Engineer: The target is a transcriptional regulator with an XRE-family HTH domain, from an unclassified Bacillus.

Target sequence: MNSEETTEIGAYIKKIRESKNLGVNQLAQYAGVSAAQISRIENGKRENPKPETLAKLAKALKVDYDELMSKAGYIDTDEKKKNEEINTAFHDFDNLTDEEKEHLEIQLEIFRELKKRKMTKERNEDK

Starting minibinder: QSEEERLFESIERFAEAIAEVAKKHGKELSEDEEEKFLLFAIYLAARSPNAEELAKAALEKYLAQ

A model of the two together, with the target as the first chain:
């Protein structure tokens, strides 16, 4: 689910660094993180930076640590996977053939018929 | 027989869950919307053990738009 050619965390770090007019080497010096590591993160070659590294970058960039952790996938990972599952299933459902859709509609129709019969039986038993 | 009863009970649960989510958001679903999400839940039931949870989450996401 990355929005561009890089990871979500990499794109976010680059955006903030550039908004503060910092070069990669300047951020590396300020954060205490190697320039090579920052470059790999920004270019999507390091998809899961360590939490310690994210903490150093958050401090240097003066951004919320939890924000970086969320964009790196450390927070709300289960919810993200659930959303991806929902989107995939709904897309597949919307692209069912007319025949496949009719099959589901028949199952629903059978349910409605059985429900009607069950309600009729319950009324008769009350008598 | 037992399989048909389980399907019936599952679809009843789906219908109740859809109604609960709509009520929680203070919204009325059209007949077409209700049928679509009920059919989606039936579709999921054959493909996922979490069909009810996923169907509810999908409806909540739809209504939040």
């Amino acid at each position: 689910m990355n929005s561009e050619e890089t990871t979500e965390i990499g794109a976010y770090i680059k955006k903030i660094r550039e908004s503060k007019n910092l070069g990669v080497n300047q951020l590396a010096q300020y954060a205490g993180v190697s320039a090579a590591q920052i470059s790999r993160i920004e270019n999507g070659k390091r998809e899961n930076p360590k939490p310690e590294t994210l903490a150093k970058l958050a401090k240097a960039l003066k951004v919320d640590y939890d924000e970086l952790m969320s964009k790196a996938g450390y927070i709300d990972t289960d919810e993200k996977k659930k959303n991806e599952e929902i989107n995939t299933a709904f897309h597949d459902f919307d692209n069912l053939t007319d025949e496949e859709k009719e099959h589901l509609e028949i199952q629903l129709e059978i349910f409605r018929e059985l429900k009607k019969r069950k309600m009729t039986k319950e009324r008769n038993e009350d008598k | 027989q037992s399989e048909e009863e389980r399907l019936f009970e599952s679809i009843e649960r789906f219908a109740e869950a859809i109604a609960e989510v709509a009520k929680k958001h203070g919204k009325e679903l059209s007949e077409d919307e209700e049928e679509k999400f009920l059919l989606f839940a039936i579709y999921l039931a054959a493909r996922s053990p979490n069909a009810e949870e996923l169907a509810k989450a999908a409806l909540e996401k739809y209504l939040a738009q």

Every gain, loss or tie discussed here, like every structure, is computed rather than measured.

How does the binder fare with L39N+Y43W+E53M+A58L?

Analyst: Residues numbered above 65 are the target's, and the rest are the binder's. In helix 2, Leu39 rests against Phe93, Leu104, Glu105 and Leu108, and Tyr43 against Phe93, Leu96 and Leu104. In helix 3, Glu53 pairs with Lys82, while Ala58 grazes Ile86. The mutant comes out far behind in the prediction, with no reliable placement. Polar asparagine may suit that greasy patch poorly.

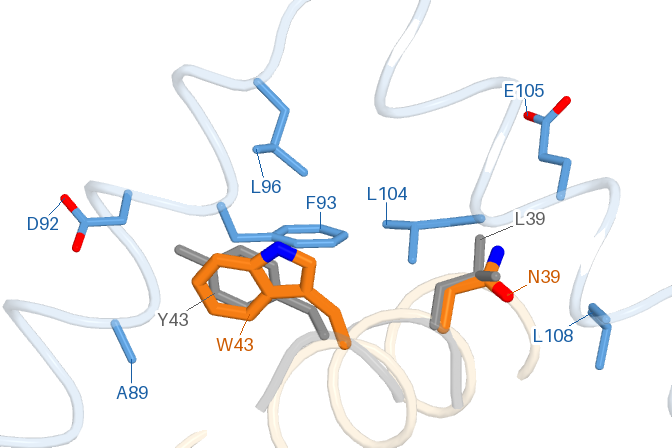
Y43W and L39N near Phe93, Leu104 and Leu108, with old side chains gray, new ones orange and target residues blue. Only one of the repeated predictions is pictured each time, with dashes for its possible hydrogen bonds; a bond that most other predictions lack is treated as absent in the text.

Engineer: What about E12D+F40M+Y43I+L54F?

Analyst: Glu12, in helix 1, touches the target's Phe111. Phe40 lies on Ala89, Phe90 and Phe93, beside Tyr43, and Leu54 meets Lys82, Glu85 and Ile86. Predicted affinity falls sharply, and the docking is uncertain. Losing the neighboring aromatic rings is a plausible cause.

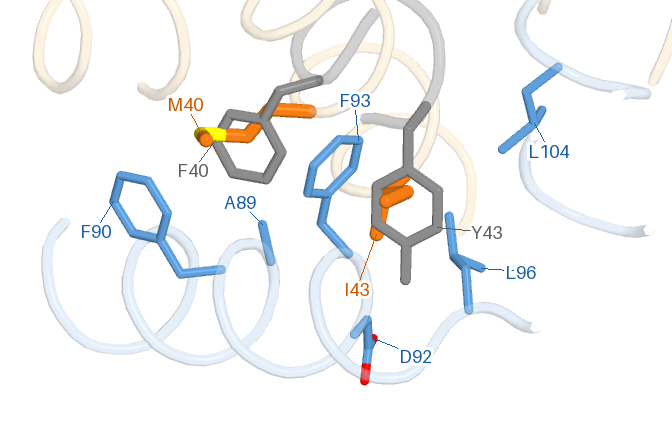
Y43I and F40M near the target's Phe90, Phe93 and Leu96.

Engineer: And I42Y alone?

Analyst: Ile42, in helix 2, leans on the target's Leu108. The mutant is inferior by the score. Without a dependable structure, I can only suggest that tyrosine is too bulky here.

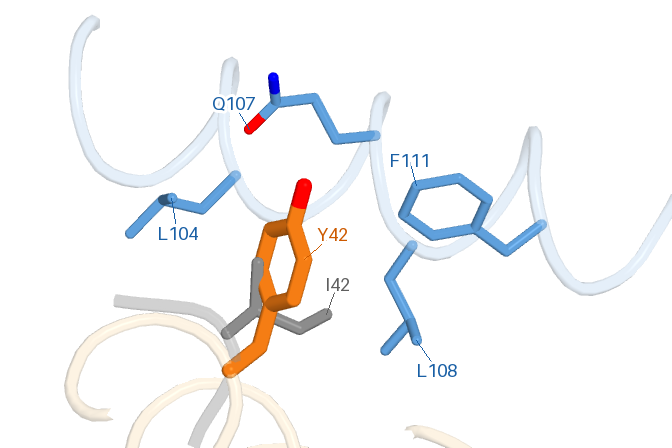
I42Y near the target's Leu104, Leu108 and Phe111.

Engineer: What does F40Y do?

Analyst: It adds a hydroxyl to the ring lying on the target's Ala89, Phe90 and Phe93. The modelled interaction gets much weaker, and no convincing pose emerges. That nonpolar site probably lacks room or a hydrogen-bond partner for the hydroxyl.

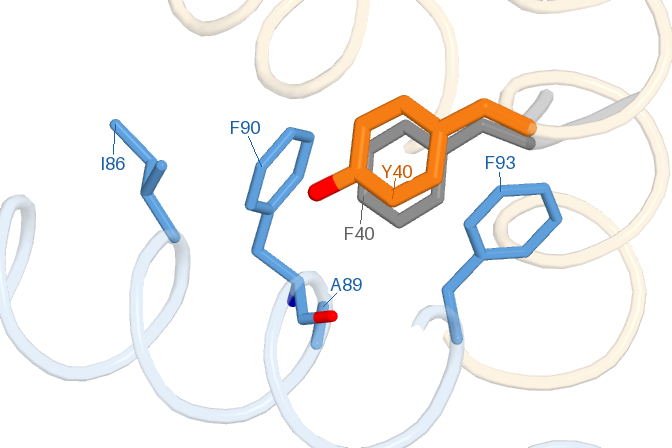
F40Y near the target's Ala89, Phe90 and Phe93.

Engineer: Next is F8I+E35Q+Y43F+L44Y.

Analyst: Phe8 contacts the target's Phe111, Leu114, Lys115 and Lys118. Glu35 touches Leu108, Tyr43 sits by Leu96, and Leu44 brushes Ala89. This comes out well behind in the prediction and cannot be placed reliably. Shrinking Phe8 may cost packing, though any of the substitutions could contribute.

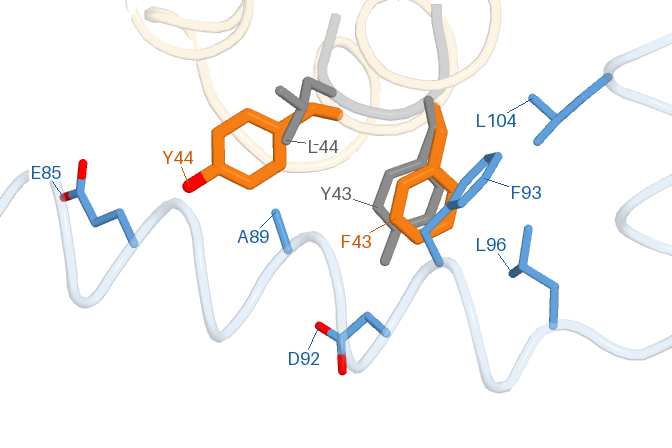
Y43F and L44Y near the target's Ala89, Phe93 and Leu96.

Engineer: How about F8W+F40Y+I42L+K61R?

Analyst: Phe8, Phe40 and Ile42 pack against the target's Phe111, Phe90 and Leu108, respectively, and Lys61 hydrogen-bonds to Asn87. Predicted affinity drops steeply, leaving the pose unresolved. F40Y does that much alone, so we learn little about its companions.

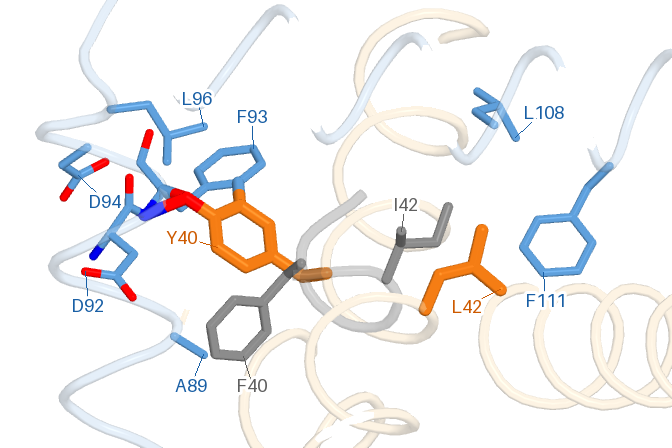
F40Y and I42L near the target's Phe93, Leu108 and Phe111.

Engineer: And K36R+Y43F+S48K+K61Q?

Analyst: Lys36 skims the target's Phe93, and Ser48, in a loop, skims Glu85. Tyr43 lies on the Phe93 patch, and Lys61 bonds to Asn87. The mutant is superior by the score and becomes the parent. Arg36 packs on Phe93 and forms a salt bridge with Asp94, while Lys48 pairs with Glu85. Phe43 adds Asp92 to its contacts, and Gln61 keeps the hydrogen bond, though Glu53 packs less against Lys82. The new charge pairs probably help, but neither is isolated.

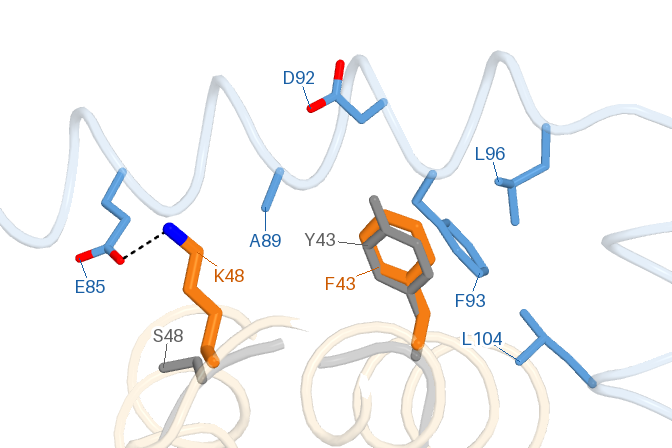
Y43F and S48K near the target's Glu85, Asp92 and Phe93.

Engineer: From there, R36M+L39F+F43Y+N50S?

Analyst: Arg36 pairs with the target's Asp94, Leu39 and Phe43 share Phe93 and Leu104, and Asn50 grazes Glu85. The modelled interaction weakens greatly, with no trustworthy arrangement. Methionine cannot make the salt bridge, and a ring at 39 may crowd the interface.

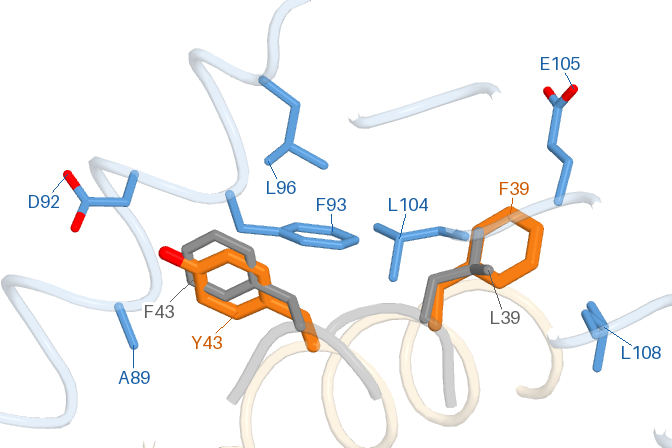
F43Y and L39F near the target's Phe93, Leu104 and Leu108.

Engineer: What happens with E35R?

Analyst: Glu35, in helix 2, touches the target's Leu108 and sits near the like-charged Glu105. Predicted affinity rises, and this is the new parent. Arg35 keeps Leu108 and forms a salt bridge with Glu105. Turning repulsion into attraction apparently outweighs the nearby positive Arg112 and the loss of Lys48's packing on Glu85.

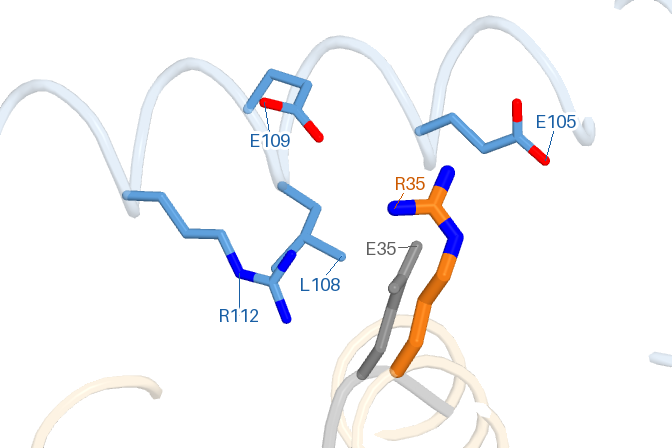
E35R near the target's Glu105, Leu108, Glu109 and Arg112.

Engineer: Then R35K+L39A+K48M+E53Q?

Analyst: Arg35, Lys48 and Glu53 pair with the target's Glu105, Glu85 and Lys82, respectively, and Leu39 spans Phe93 to Leu108. The mutant is far inferior by the score. Lys35 keeps its salt bridge, but Met48 only packs on Glu85, and Gln53 shifts to Asp66, Met69 and Ile75. Ala39 reaches only Phe93, and Phe43 loses Leu104. Thinner packing and lost charge pairs probably both matter.

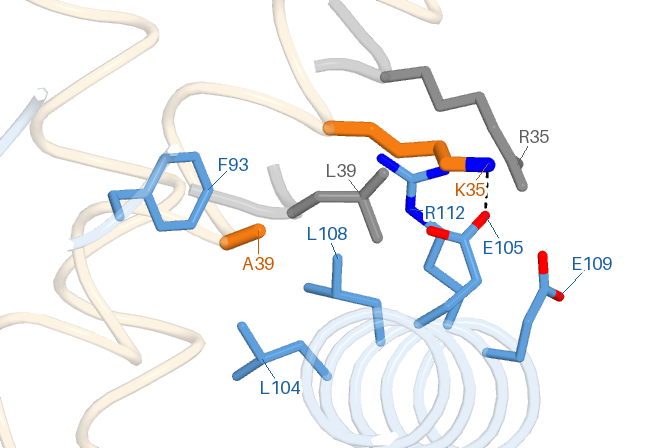
L39A and R35K near the target's Phe93, Glu105 and Leu108.

Engineer: What of I11V+F37L+F40E+L54I?

Analyst: Ile11 touches the target's Phe111, Phe37 and Phe40 share Phe90, and Leu54 meets Glu85. Predicted affinity falls a long way, and the binder finds no clear position. Burying a charge at 40 is the likeliest problem.

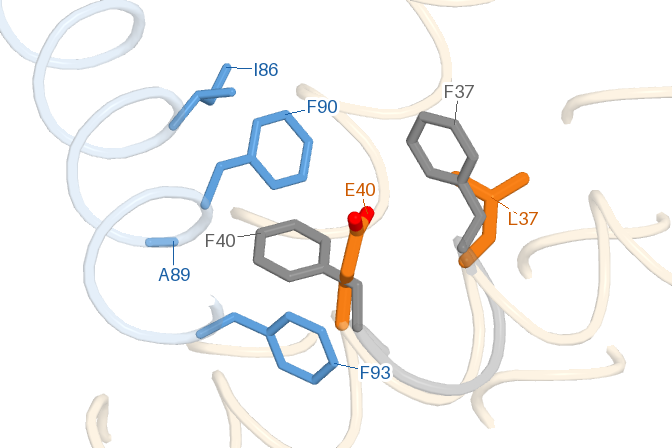
F40E and F37L near the target's Ala89, Phe90 and Phe93.

Engineer: And I11Y+E12L+A22E+F37M?

Analyst: Ile11 and Glu12 both touch the target's Phe111, and Glu12 also pairs with Lys118. Ala22 has no stable contact, and Phe37 rests on Phe90. This comes out ahead in the prediction and becomes the parent. Tyr11 spans Leu108, Phe111 and Lys115, Leu12 lies along Lys115 and Lys118, and the binder's Leu7 and Ile42 gain Phe111. Glu22 stays clear, while Met37 only brushes Phe90. Broader packing around helix 1 may be responsible.

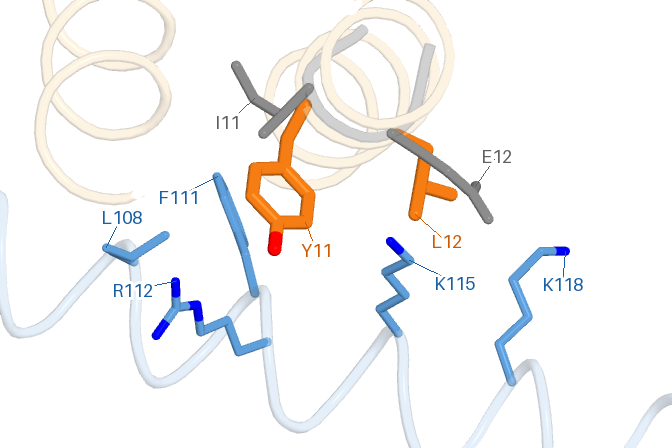
I11Y and E12L near the target's Phe111, Lys115 and Lys118.

Engineer: How does F40V+L44W+R47I+L54N compare?

Analyst: Phe40 covers the target's Ala89, Phe90 and Phe93. Leu44 grazes Ala89, Arg47 grazes Leu96, and Leu54 meets Glu85. The modelled interaction gets far weaker. Val40 loses Ala89, Ile47 makes no lasting contact, and Asn54 hardly reaches the target. Trp44 gains Glu85, Ile86 and Ala89, which apparently cannot compensate.

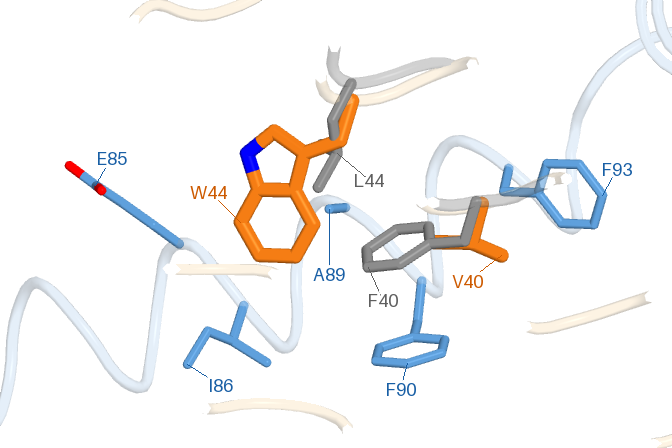
F40V and L44W near the target's Ile86, Ala89 and Phe90.

Engineer: What about Y11L+L12E+F43I+A58Y?

Analyst: Tyr11 and Leu12 share the target's Lys115, Phe43 lies on Asp92, Phe93, Leu96 and Leu104, and Ala58 now touches Phe90. The mutant trails badly in the prediction, with no credible pose. Isoleucine may underfill position 43, or tyrosine overfill 58.

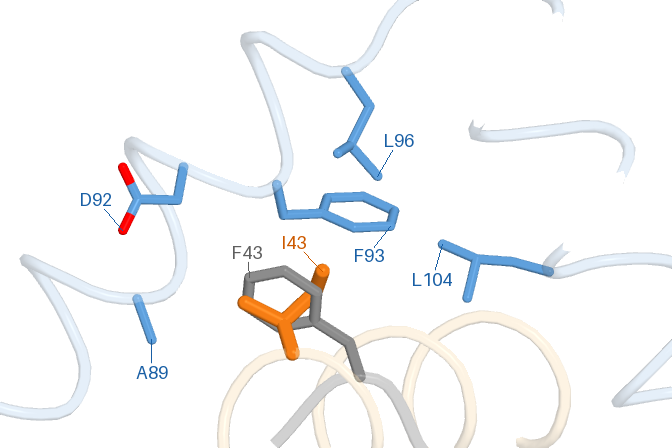
F43I near the target's Phe93, Leu96 and Leu104.

Engineer: And A17V?

Analyst: Ala17, in helix 1, has no regular contact with the target. Predicted affinity is essentially unchanged, so the parent stays. Val17 also lies outside the interface, which probably explains the tie, although Tyr11 picks up Arg112.

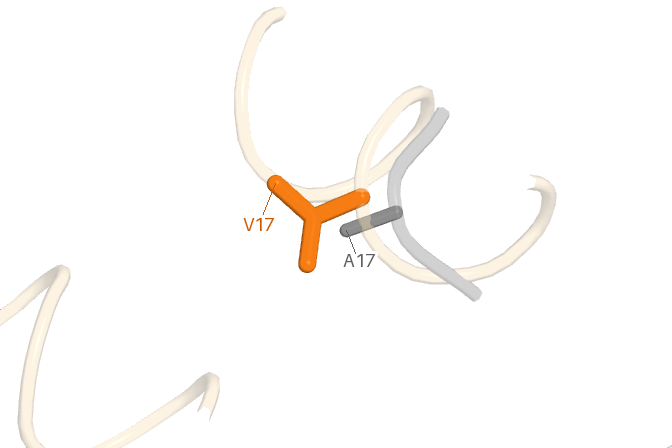
A17V, with no target residue close enough to be drawn.

Engineer: Next, I42L+N50T+L54S+A58G?

Analyst: Ile42 now reaches the target's Leu104, Gln107, Leu108 and Phe111. Asn50 hydrogen-bonds to Glu85, Leu54 packs against it, and Ala58 touches Phe90. By the score, this is greatly inferior. Leu42 keeps only Leu108 and Phe111, Thr50 loses the bond, and Ser54 and Gly58 scarcely touch. Those losses seem to outweigh a new salt bridge from Arg47 to Asp92.

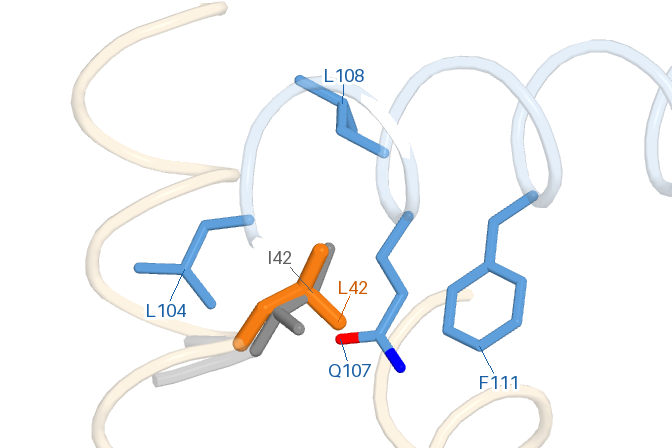
I42L near the target's Leu104, Gln107, Leu108 and Phe111.

Engineer: What does Y11I do by itself?

Analyst: Tyr11 spans the target's Leu108, Phe111 and Lys115. The prediction is about level, and the parent is kept. Ile11 touches only Phe111, which Leu7 and Ile42 lose and Leu12 gains. Arg35 loses a salt bridge to Glu109, while Gln61 regains Asn87. Tyrosine's extra reach therefore seems dispensable, and cannot alone explain the earlier gain.

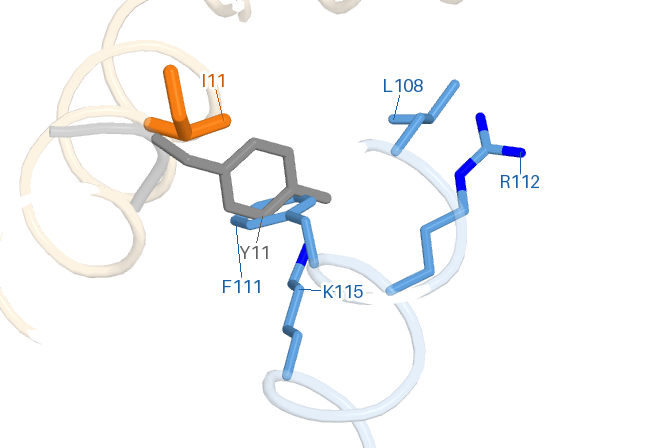
Y11I near the target's Leu108, Phe111 and Lys115.

Engineer: And L7H+I42G+E53R+A57S?

Analyst: Leu7 and Ile42 share the target's Phe111, while Glu53 and Ala57 meet Lys82. Predicted affinity falls heavily. His7 and Arg53 lose steady contact, Gly42 merely brushes Leu104, and Ser57 grazes Lys82 and Ile86. Glycine probably leaves a cavity, and arginine cannot pair with lysine.

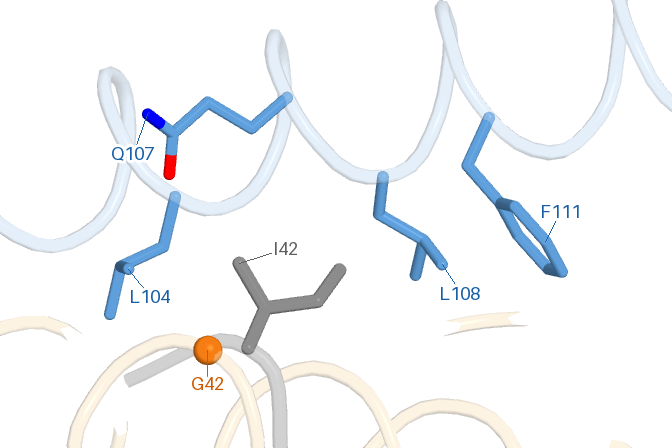
I42G near the target's Leu104, Leu108 and Phe111.

Engineer: What about A15R+F40L+E53P+A58G?

Analyst: Ala15 grazes the target's Lys115, Phe40 and Ala58 share Phe90, and Glu53 pairs with Lys82. The modelled interaction gets weaker. Arg15 packs on Lys115 but brings positive charge near it and Arg112. Leu40 loses Ala89, Pro53 loses the salt bridge, and Gly58 hardly touches. Repulsion and lost contacts may share the blame.

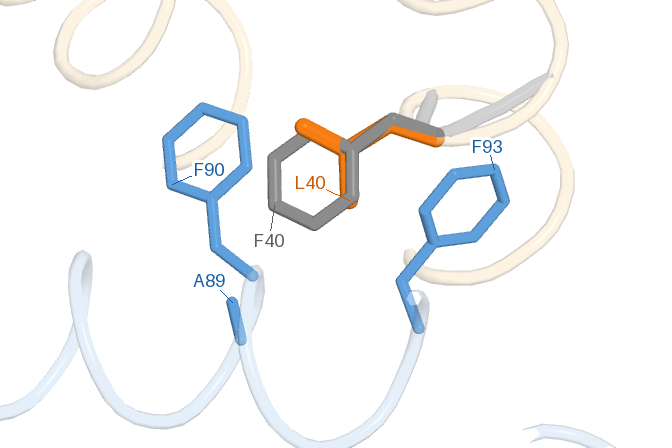
F40L near the target's Ala89, Phe90 and Phe93.

Engineer: Which design is best overall?

Analyst: The one combining K36R+Y43F+S48K+K61Q, E35R and I11Y+E12L+A22E+F37M. It comes out far ahead of the start in the prediction, with a confidently modelled interface.

Final sequence: QSEEERLFESYLRFAEAIAEVEKKHGKELSEDEERRMLLFAIFLAARKPNAEELAKAALEQYLAQ

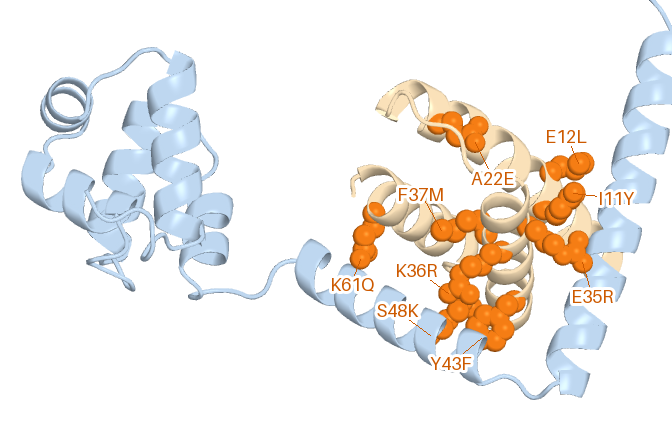
The final complex, with the target pale blue, the binder pale orange and side chains that differ from the start as orange spheres.

Engineer: What does this target want from a binder?

Analyst: The predictions favor a nonpolar core on helix 2, with Leu39, Phe40, Ile42 and Phe43 covering the target's Phe90, Phe93, Leu104 and Leu108. Helix 1 extends it over Phe111 and Lys115 through Leu7, Phe8, Leu12 and either tyrosine or isoleucine at 11.

At the edges, they favor complementary charges: Arg35 near the target's Glu105 and Glu109, Arg36 by Asp94, and Glu53 by Lys82. Of these, only Arg35 is tested alone.

The clearest things to avoid are tyrosine at 40 or 42 and glutamate at 35. Combined substitutions also suggest caution about shrinking the core, burying polar groups in it, or giving up Leu54 and Ala58 on helix 3.